# Side-chain changes in a nanobody directed at a DUF2442 protein

A site built largely from β-strands, with glycines lying among aromatic and charged residues, poses a mixed chemical problem: a binder must fit against bare backbone while also accommodating bulky and polar neighbours. The target here, a DUF2442 domain-containing protein from Spirosomataceae, presented such a site to a nanobody. All structures and binding outcomes below were predicted by computation, and none was measured.

Target sequence: MTFPAITSVGGLGKYKLYITFADGVEGEVDLKHLADRGVFKIWEEQDIFDKVYIDPDTKSIAWNEQIDLCPDTFYLELRKMTFQEWQQQTNSYAYH

Starting nanobody: QVQLVESGGGLVQAGGSLRLSCAASGFTSGINIVAWYRQAPGKEREWVAAIVTRSGYTRYADSVKGRFTISRDNAKNTVYLQMNSLKPEDTAVYYCNVNSIEGGKPSQQYWGQGTQVTVSA

Here is the predicted structure of the unmutated complex.
Amino acid sequence: MTFPAITSVGGLGKYKLYITFADGVEGEVDLKHLADRGVFKIWEEQDIFDKVYIDPDTKSIAWNEQIDLCPDTFYLELRKMTFQEWQQQTNSYAYH
Amino acid sequence: QVQLVESGGGLVQAGGSLRLSCAASGFTSGINIVAWYRQAPGKEREWVAAIVTRSGYTRYADSVKGRFTISRDNAKNTVYLQMNSLKPEDTAVYYCNVNSIEGGKPSQQYWGQGTQVTVSA
């Protein structure tokens, strides 16, 4: 079981991204909750949030080689699902 | 060879209008997400608006909602920013940012050189 691959990412304003996936799911995600935490402070400190890209090796959402995020979390957010709901929907349905 | 050319900037009086263009050339695939940013002297670059070129989905900064409209012409690989009811606070260099998907490659970002918009009181 695998999540659909991320196919594009771009900025939609401060700490917001638009993300597209191979299965046609797409939408806006808001990363403001990360902006004052840990390594993500560099977004403001170095003004690099708008320079987001897809890492060609890992297929992660990245801002440099040190800072990246897994796109699967955003896929679930756009689908409005928990991981467990996704897993059940895609992998196994039992009689109950 | 990829190029982005912004055009349409200039000097206008407050209340006036301008239409900016971002013409993209040299892409082997279409462009996907286009955004406009602006930067006034001594200030940080500010996101203004974006459009997803395939779907037509648009988003605007609160400071420009109702005054600016982003649109696209996919046949020309061009995105427009119609700026109405301009205010002196809109004075800035406006930059186009383009994301594209090339076959077999991850998304890549491109930036134009900018076009000056000056709004006089």

Numbering is sequential along each chain, not by an antibody scheme, and residues belong to the binder unless assigned to the target. Each variant was built on and compared with the template, meaning the best design at that point.

## 1. T53F/Q109S

T53 in CDR2 had no persistent contact, whereas Q109 in CDR3 hydrogen-bonded to the backbone of target D50 and V52 and lay against target K51. The pair gave a predicted gain and became the template. Neither new residue engaged the target steadily, but the binder shifted, moving I33 from target Y18 to target L12. The contacts did not explain the gain, and neither mutation could be credited alone.

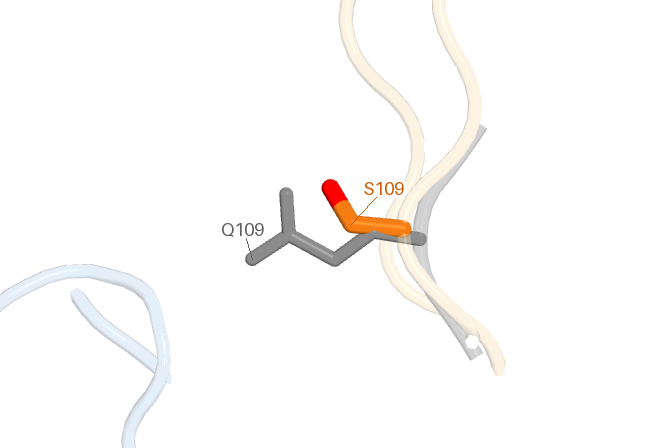
Q109S, with the old binder laid onto the new pose, the old side chain gray and the new one orange; target residues, blue in other close-ups, are too distant to be drawn. Dashes in these pictures mark polar contacts in a single prediction; only those that persist from model to model count as bonds in the text.

## 2. V52I/S107P

V52 in CDR2 rested on target Y18, and S107 in CDR3 had no steady partner. By the model, this variant was far less likely to bind. I52 still met target Y18 and P107 made no lasting contact, while the pose changed and both I33 and Y57 left target L12. Either mutation could have caused the displacement.

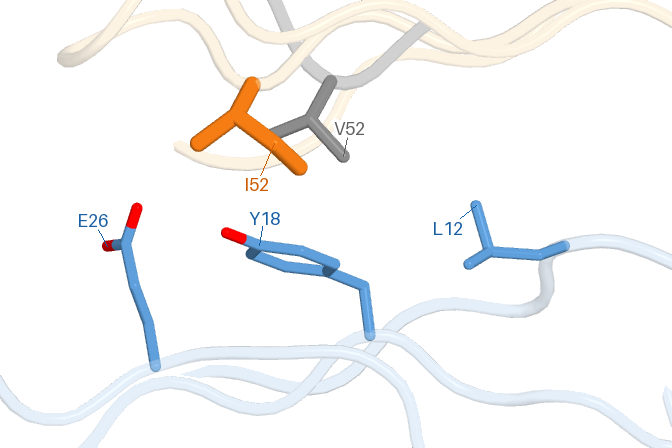
V52I beside target L12, Y18 and E26.

## 3. N32I/I33V

In CDR1, N32 grazed target S8, V9 and G10, while I33 sat against target G10 and L12. A large predicted loss followed. In a shifted pose, I32 lay on target Y18 and T20, and V33 also met target Y18. A new hydrophobic group beside a shortened one may have drawn the loop away from its former seat.

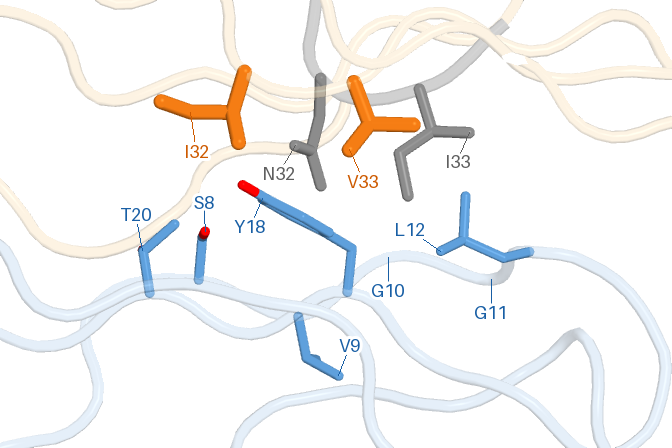
N32I/I33V with target S8 to L12, Y18 and T20.

## 4. I33M

I33, in contact with target G10 and L12, was replaced by methionine. The model rated binding less likely. M33 covered target G10 and G11 but no longer target L12, and Y57 lost its packing against target L12 and E28. A long, flexible chain probably fitted this shallow surface less well than branched isoleucine.

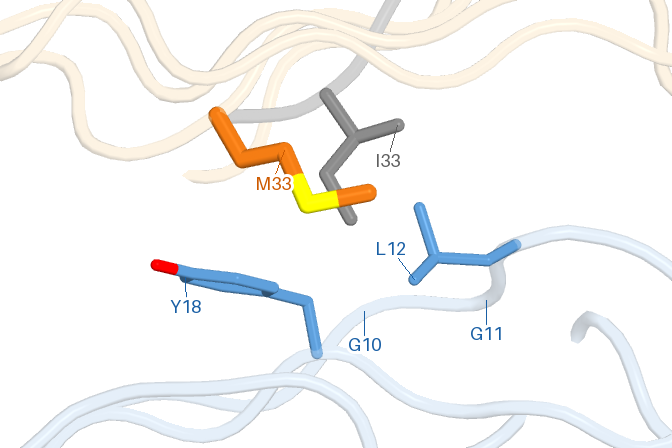
I33M with target G10, G11, L12 and Y18.

## 5. S107P

S107, which lacked a steady contact, was changed to proline alone. The result was a predicted gain, and the mutation joined the template. P107 settled against target K51 and Y53, and nearby K105 reached target P56 and formed a salt bridge with target D55. S55 gained a hydrogen bond to target Y18, although R59 lost its salt bridge with target E28. The ring probably supplied a nonpolar surface that serine lacked, and the result pointed to V52I as the liability in variant 2.

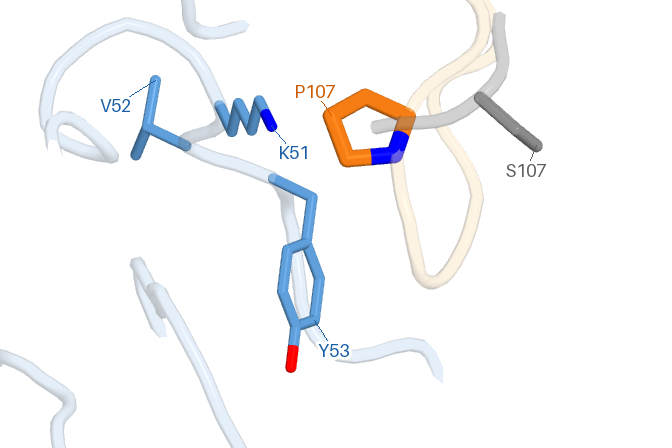
S107P near target K51, V52 and Y53, with the old binder laid onto the new pose.

## 6. R59H/G104D

R59 in CDR2 hydrogen-bonded to the backbone of target L12 and lay along target K16 despite their like charges; G104 in CDR3 brushed target Y53. Predicted binding fell sharply. H59 touched target L12 without the hydrogen bond, D104 found no partner, and K105 left target Y53 and D55 as the pose moved. Histidine's shorter reach or the added negative charge may have been responsible.

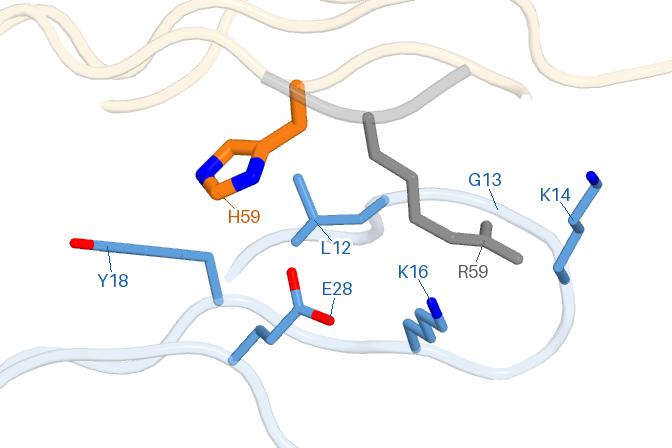
R59H among target L12, G13, K14, K16, Y18 and E28.

## 7. I33M

Methionine was introduced into the template carrying P107, where I33 still rested on target G10 and L12. The predicted loss was large. M33 kept both contacts, but Y57 lost its packing on target L12 and E28, and S55 its bond to target Y18. New contacts, including a salt bridge from R59 to target E28, did not compensate, suggesting that methionine acted by unsettling CDR2.

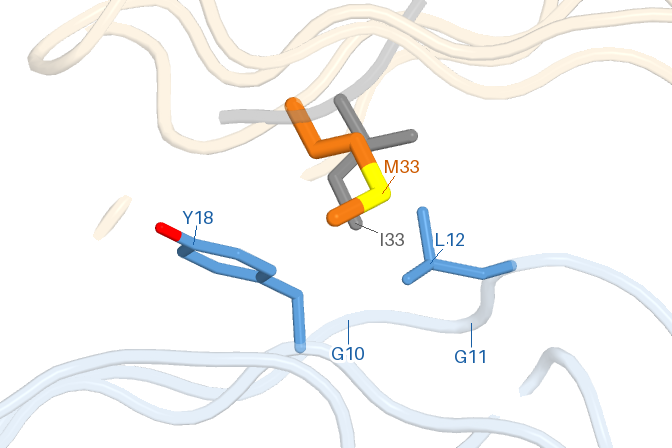
I33M beside target G10, G11, L12 and Y18.

## 8. R59Y/G104S

R59, bonded to the backbone of target L12, became tyrosine, and G104, at the edge of target Y53, became serine. The model judged this variant much less likely to bind. Y59 leaned on target L12 and S104 skimmed target I54 and P56. The binder shifted, breaking hydrogen bonds from N32 to the backbone of target V9 and from framework Y37 to target D50. Both replacements of R59 removed its backbone bond, a plausible common cause, although neither was tested alone.

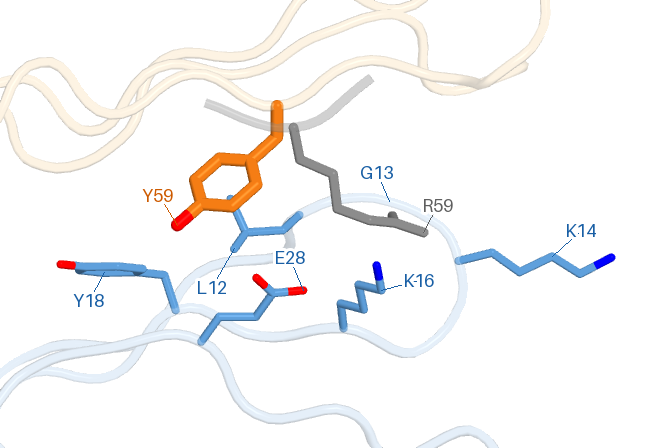
R59Y among target L12, G13, K14, K16, Y18 and E28.

## 9. P107Y

P107, lying against target K51 and Y53, was exchanged for tyrosine. Predicted binding was essentially unchanged, and the template kept proline. Y107 covered the same two residues, though K105 lost its contacts with target Y53 and D55. This position therefore seemed to need a packing surface more than proline's particular rigidity.

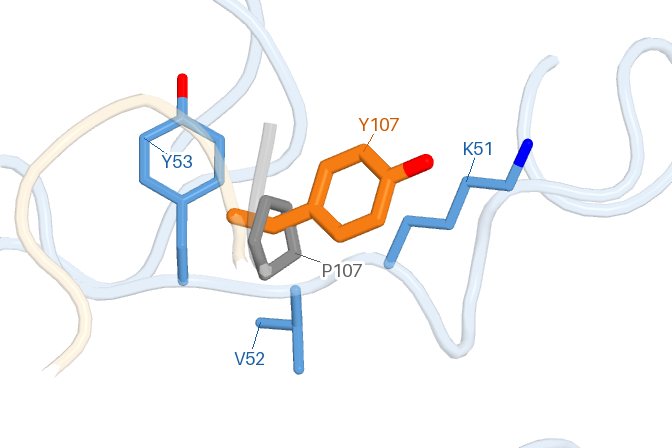
P107Y with target K51, V52 and Y53.

## 10. I101N

I101 in CDR3, by then without a stable target contact, was changed to asparagine. The variant was more likely to bind, by the model, and became the template. N101 only grazed target Y53, but N99 gained a hydrogen bond to the backbone of target D50, P106 met target Y53, and I33 extended onto target G11. The salt bridge from K105 to target D55 disappeared. Replacing an unused hydrophobic group with a polar one may have let the loop settle more favorably.

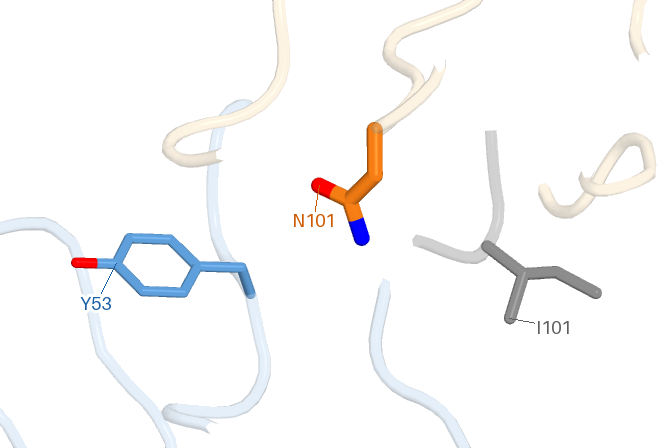
I101N near target Y53, with the old binder laid onto the new pose.

## 11. I33M/S55N

I33 now spanned target G10, G11 and L12, while S55 in CDR2 lightly touched target Y18 and E26. Together the mutations produced a predicted loss. M33 exchanged target G11 for target Y18, and N55 hydrogen-bonded to that same tyrosine. The new bond apparently could not offset a poorer fit over the glycines.

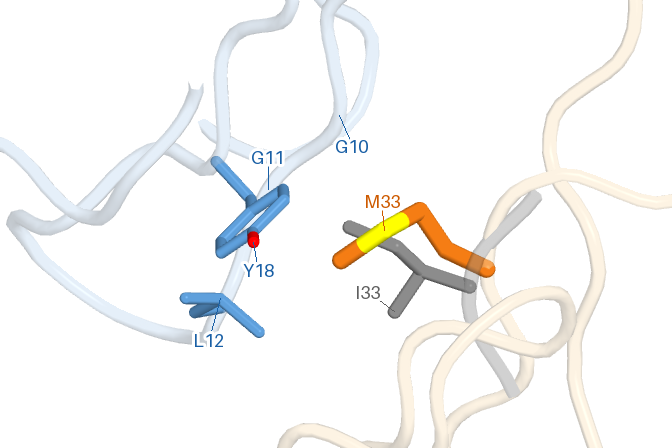
I33M against target G10, G11, L12 and Y18.

## 12. I33M/V52I

This variant altered both I33, on target G10 to L12, and V52, on target Y18. Binding became far less likely in the model. I52 stayed on the tyrosine, but M33 retained only target G10. The pose shifted, and N32 and Y37 lost their hydrogen bonds to the target. The two replacements may have prevented the close approach that those bonds required.

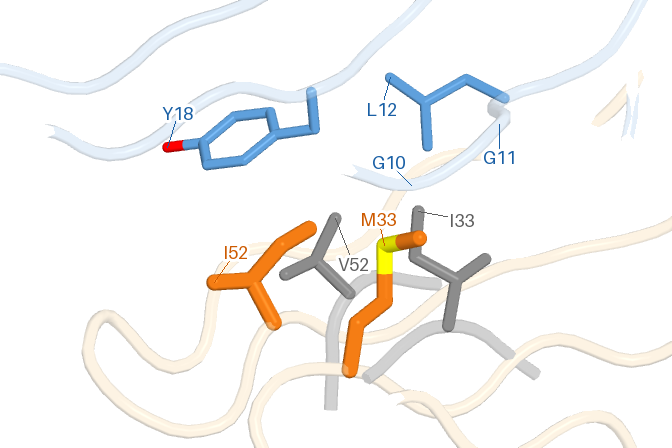
I33M/V52I with target G10, G11, L12 and Y18.

## 13. I33M

I33, covering target G10, G11 and L12, was mutated alone in the template carrying N101. The model returned a large loss. M33 missed target G11, the binder moved, N32 lost its backbone bond, and Y57 no longer packed against target L12 and E28. Isoleucine's shape again seemed to hold its neighbours in register. The milder loss in variant 11 suggested that S55N had partly cushioned the methionine.

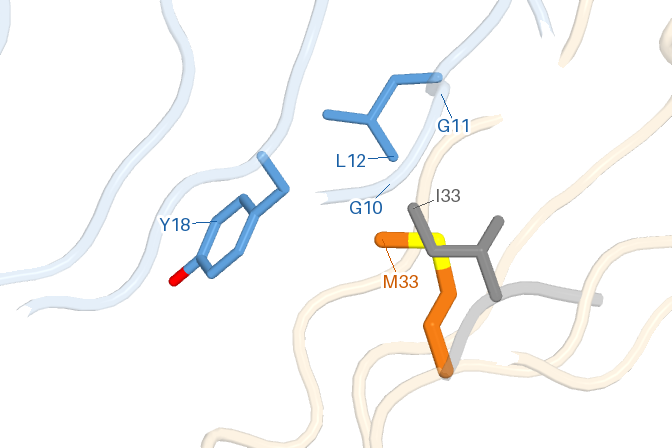
I33M near target G10, G11, L12 and Y18.

## 14. V52I

V52, resting on target Y18, was enlarged by one carbon. This was enough for a large predicted loss. I52 reached target L12 as well as Y18, but I33 left target G11 and the hydrogen bonds of N32 and Y37 were lost. The extra bulk probably acted as a wedge in a space that valine already filled.

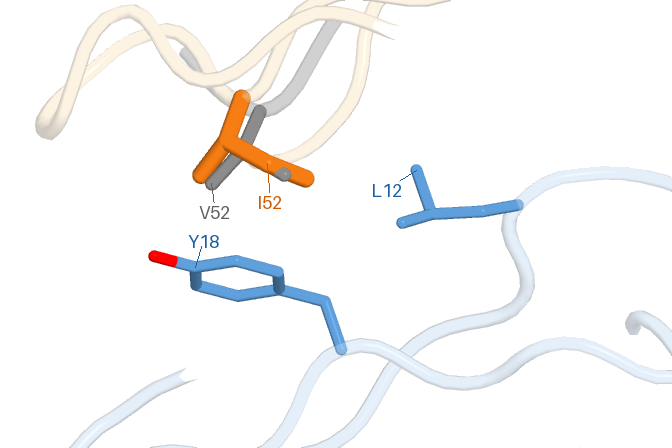
V52I with target L12 and Y18.

## 15. N99S

N99 in CDR3, hydrogen-bonded to the backbone of target D50, was shortened to serine. By the model, the variant was less likely to bind. S99 had no steady contact, K105 withdrew from target Y53 and P56, and I33 lost target G11. Serine was probably too short to maintain a bond that helped position the loop.

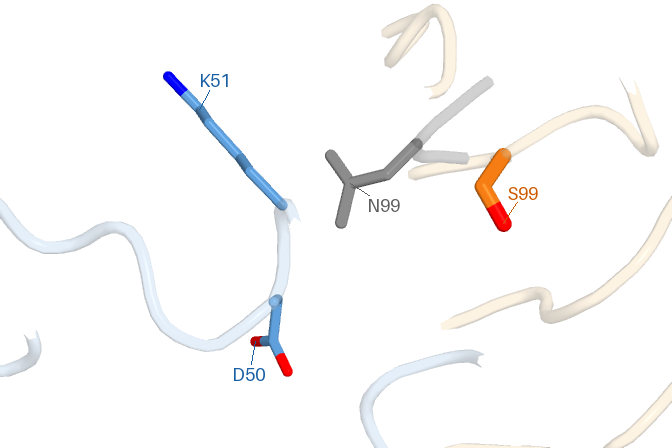
N99S beside target D50 and K51.

## 16. I31V/I33M

In CDR1, I31 had no regular partner, while I33 lay across target G10 to L12. The predicted loss was severe. V31 remained unengaged, and M33 contacted target G10, L12 and Y18. The altered pose gave framework R45 a salt bridge with target D50 but removed the backbone bonds made by N32 and N99. Methionine alone had caused a large predicted loss, so the part played by I31V was unclear.

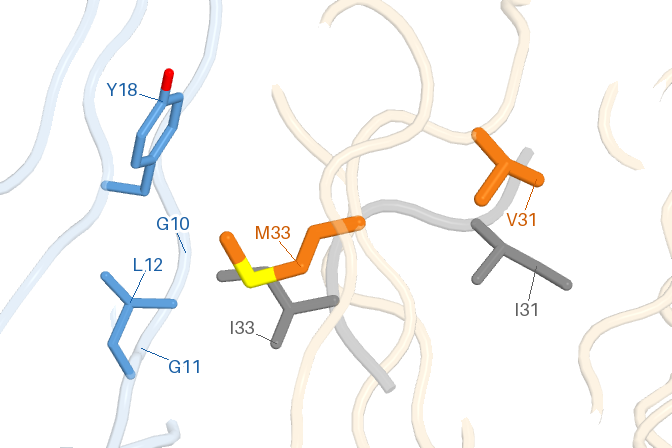
I31V/I33M with target G10, G11, L12 and Y18.

## 17. I33P/S109D

I33, on target G10 to L12, became proline, and S109, in marginal contact with target K51, became aspartate. Modelled binding dropped steeply. D109 formed a salt bridge with target K51, but P33 missed target G11, N32 lost its backbone bond, and K105 left target Y53 and P56. Proline may have distorted CDR1, or aspartate may have pulled CDR3 aside.

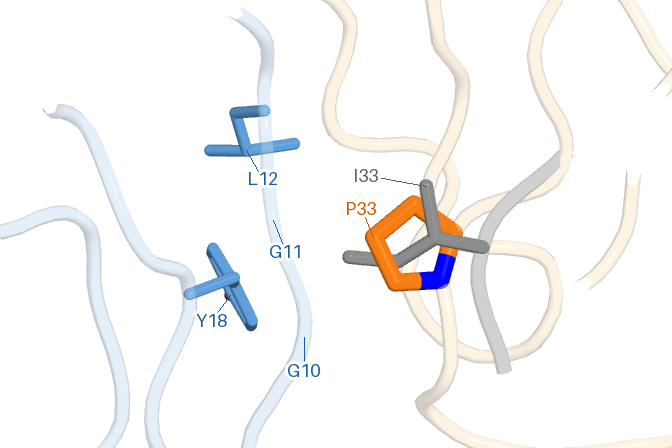
I33P with target G10, G11, L12 and Y18.

## 18. V34L

V34 in CDR1, which made no sustained contact with the target, was replaced by leucine. The prediction stayed about level, and the template retained valine. L34 was likewise unengaged, which probably explained the tolerance. I33 lost target G11 here too, so that contact alone was unlikely to account for the losses in other variants.

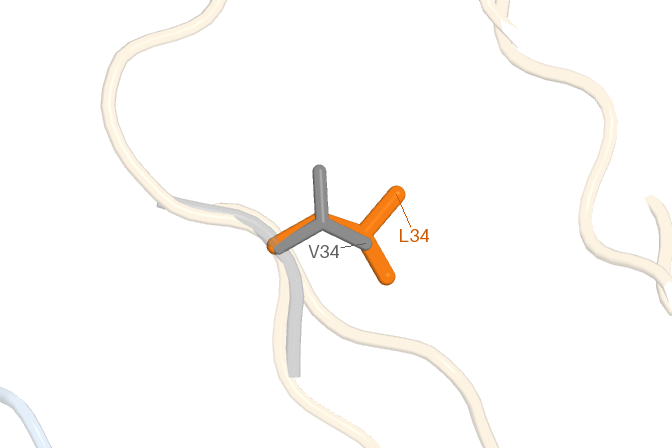
V34L, with no target residue near enough to be drawn.

## 19. V52F

V52, the neighbour of target Y18, was changed to phenylalanine. The variant was far less likely to bind, by the model. It could not be placed reliably on the target, so no contacts could be assigned. Crowding by the ring was a reasonable inference, given the result with isoleucine.

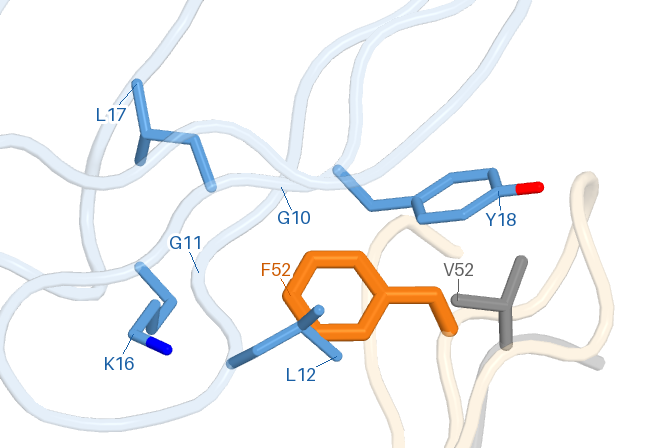
V52F laid onto the earlier design's pose, with target G10, G11, L12, K16, L17 and Y18.

## The final design and the preferences of the site

The best design was variant 10, carrying T53F/I101N/S107P/Q109S. By the model it was far more likely to bind than the starting nanobody, and its interface was predicted with confidence.

Final nanobody: QVQLVESGGGLVQAGGSLRLSCAASGFTSGINIVAWYRQAPGKEREWVAAIVFRSGYTRYADSVKGRFTISRDNAKNTVYLQMNSLKPEDTAVYYCNVNSNEGGKPPQSYWGQGTQVTVSA

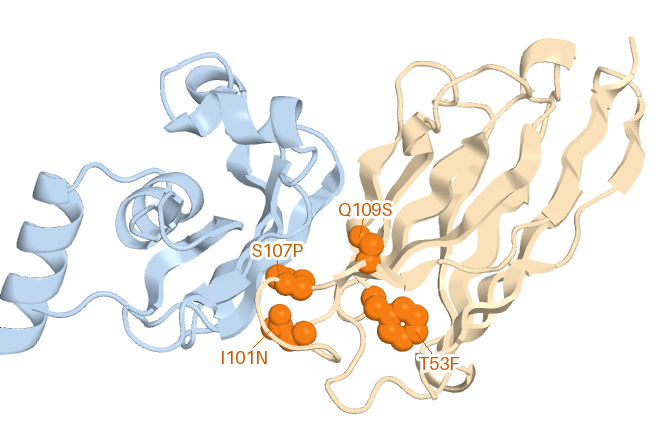
The final complex, with the target pale blue, the binder pale orange and the side chains that differ from the start as orange spheres.

The predictions favored a closely fitted hydrophobic centre, with isoleucine at position 33 over target G10 to L12 and a small valine at 52 against target Y18. Framework W47 and CDR2 Y57 added aromatic packing around target L12, Y37 and Y57 hydrogen-bonded to target D50 and E28 respectively, and R54 paired with target E26, although none of these was varied.

Around that centre, the model preferred polar residues able to reach the target's backbone: N32 to target V9, R59 to target L12 and N99 to target D50. Only N99 was tested by a single mutation. In CDR3 it also favored a ring at 107, proline or tyrosine, against target K51 and Y53, and polar asparagine over isoleucine at 101.

The predictions argued against methionine at 33, added bulk at 52 and a shorter side chain at 99. Less directly, they disfavored valine or proline at 33 and replacement of N32 or R59. New salt bridges did not rescue variants in which the central packing and backbone hydrogen bonds were disturbed.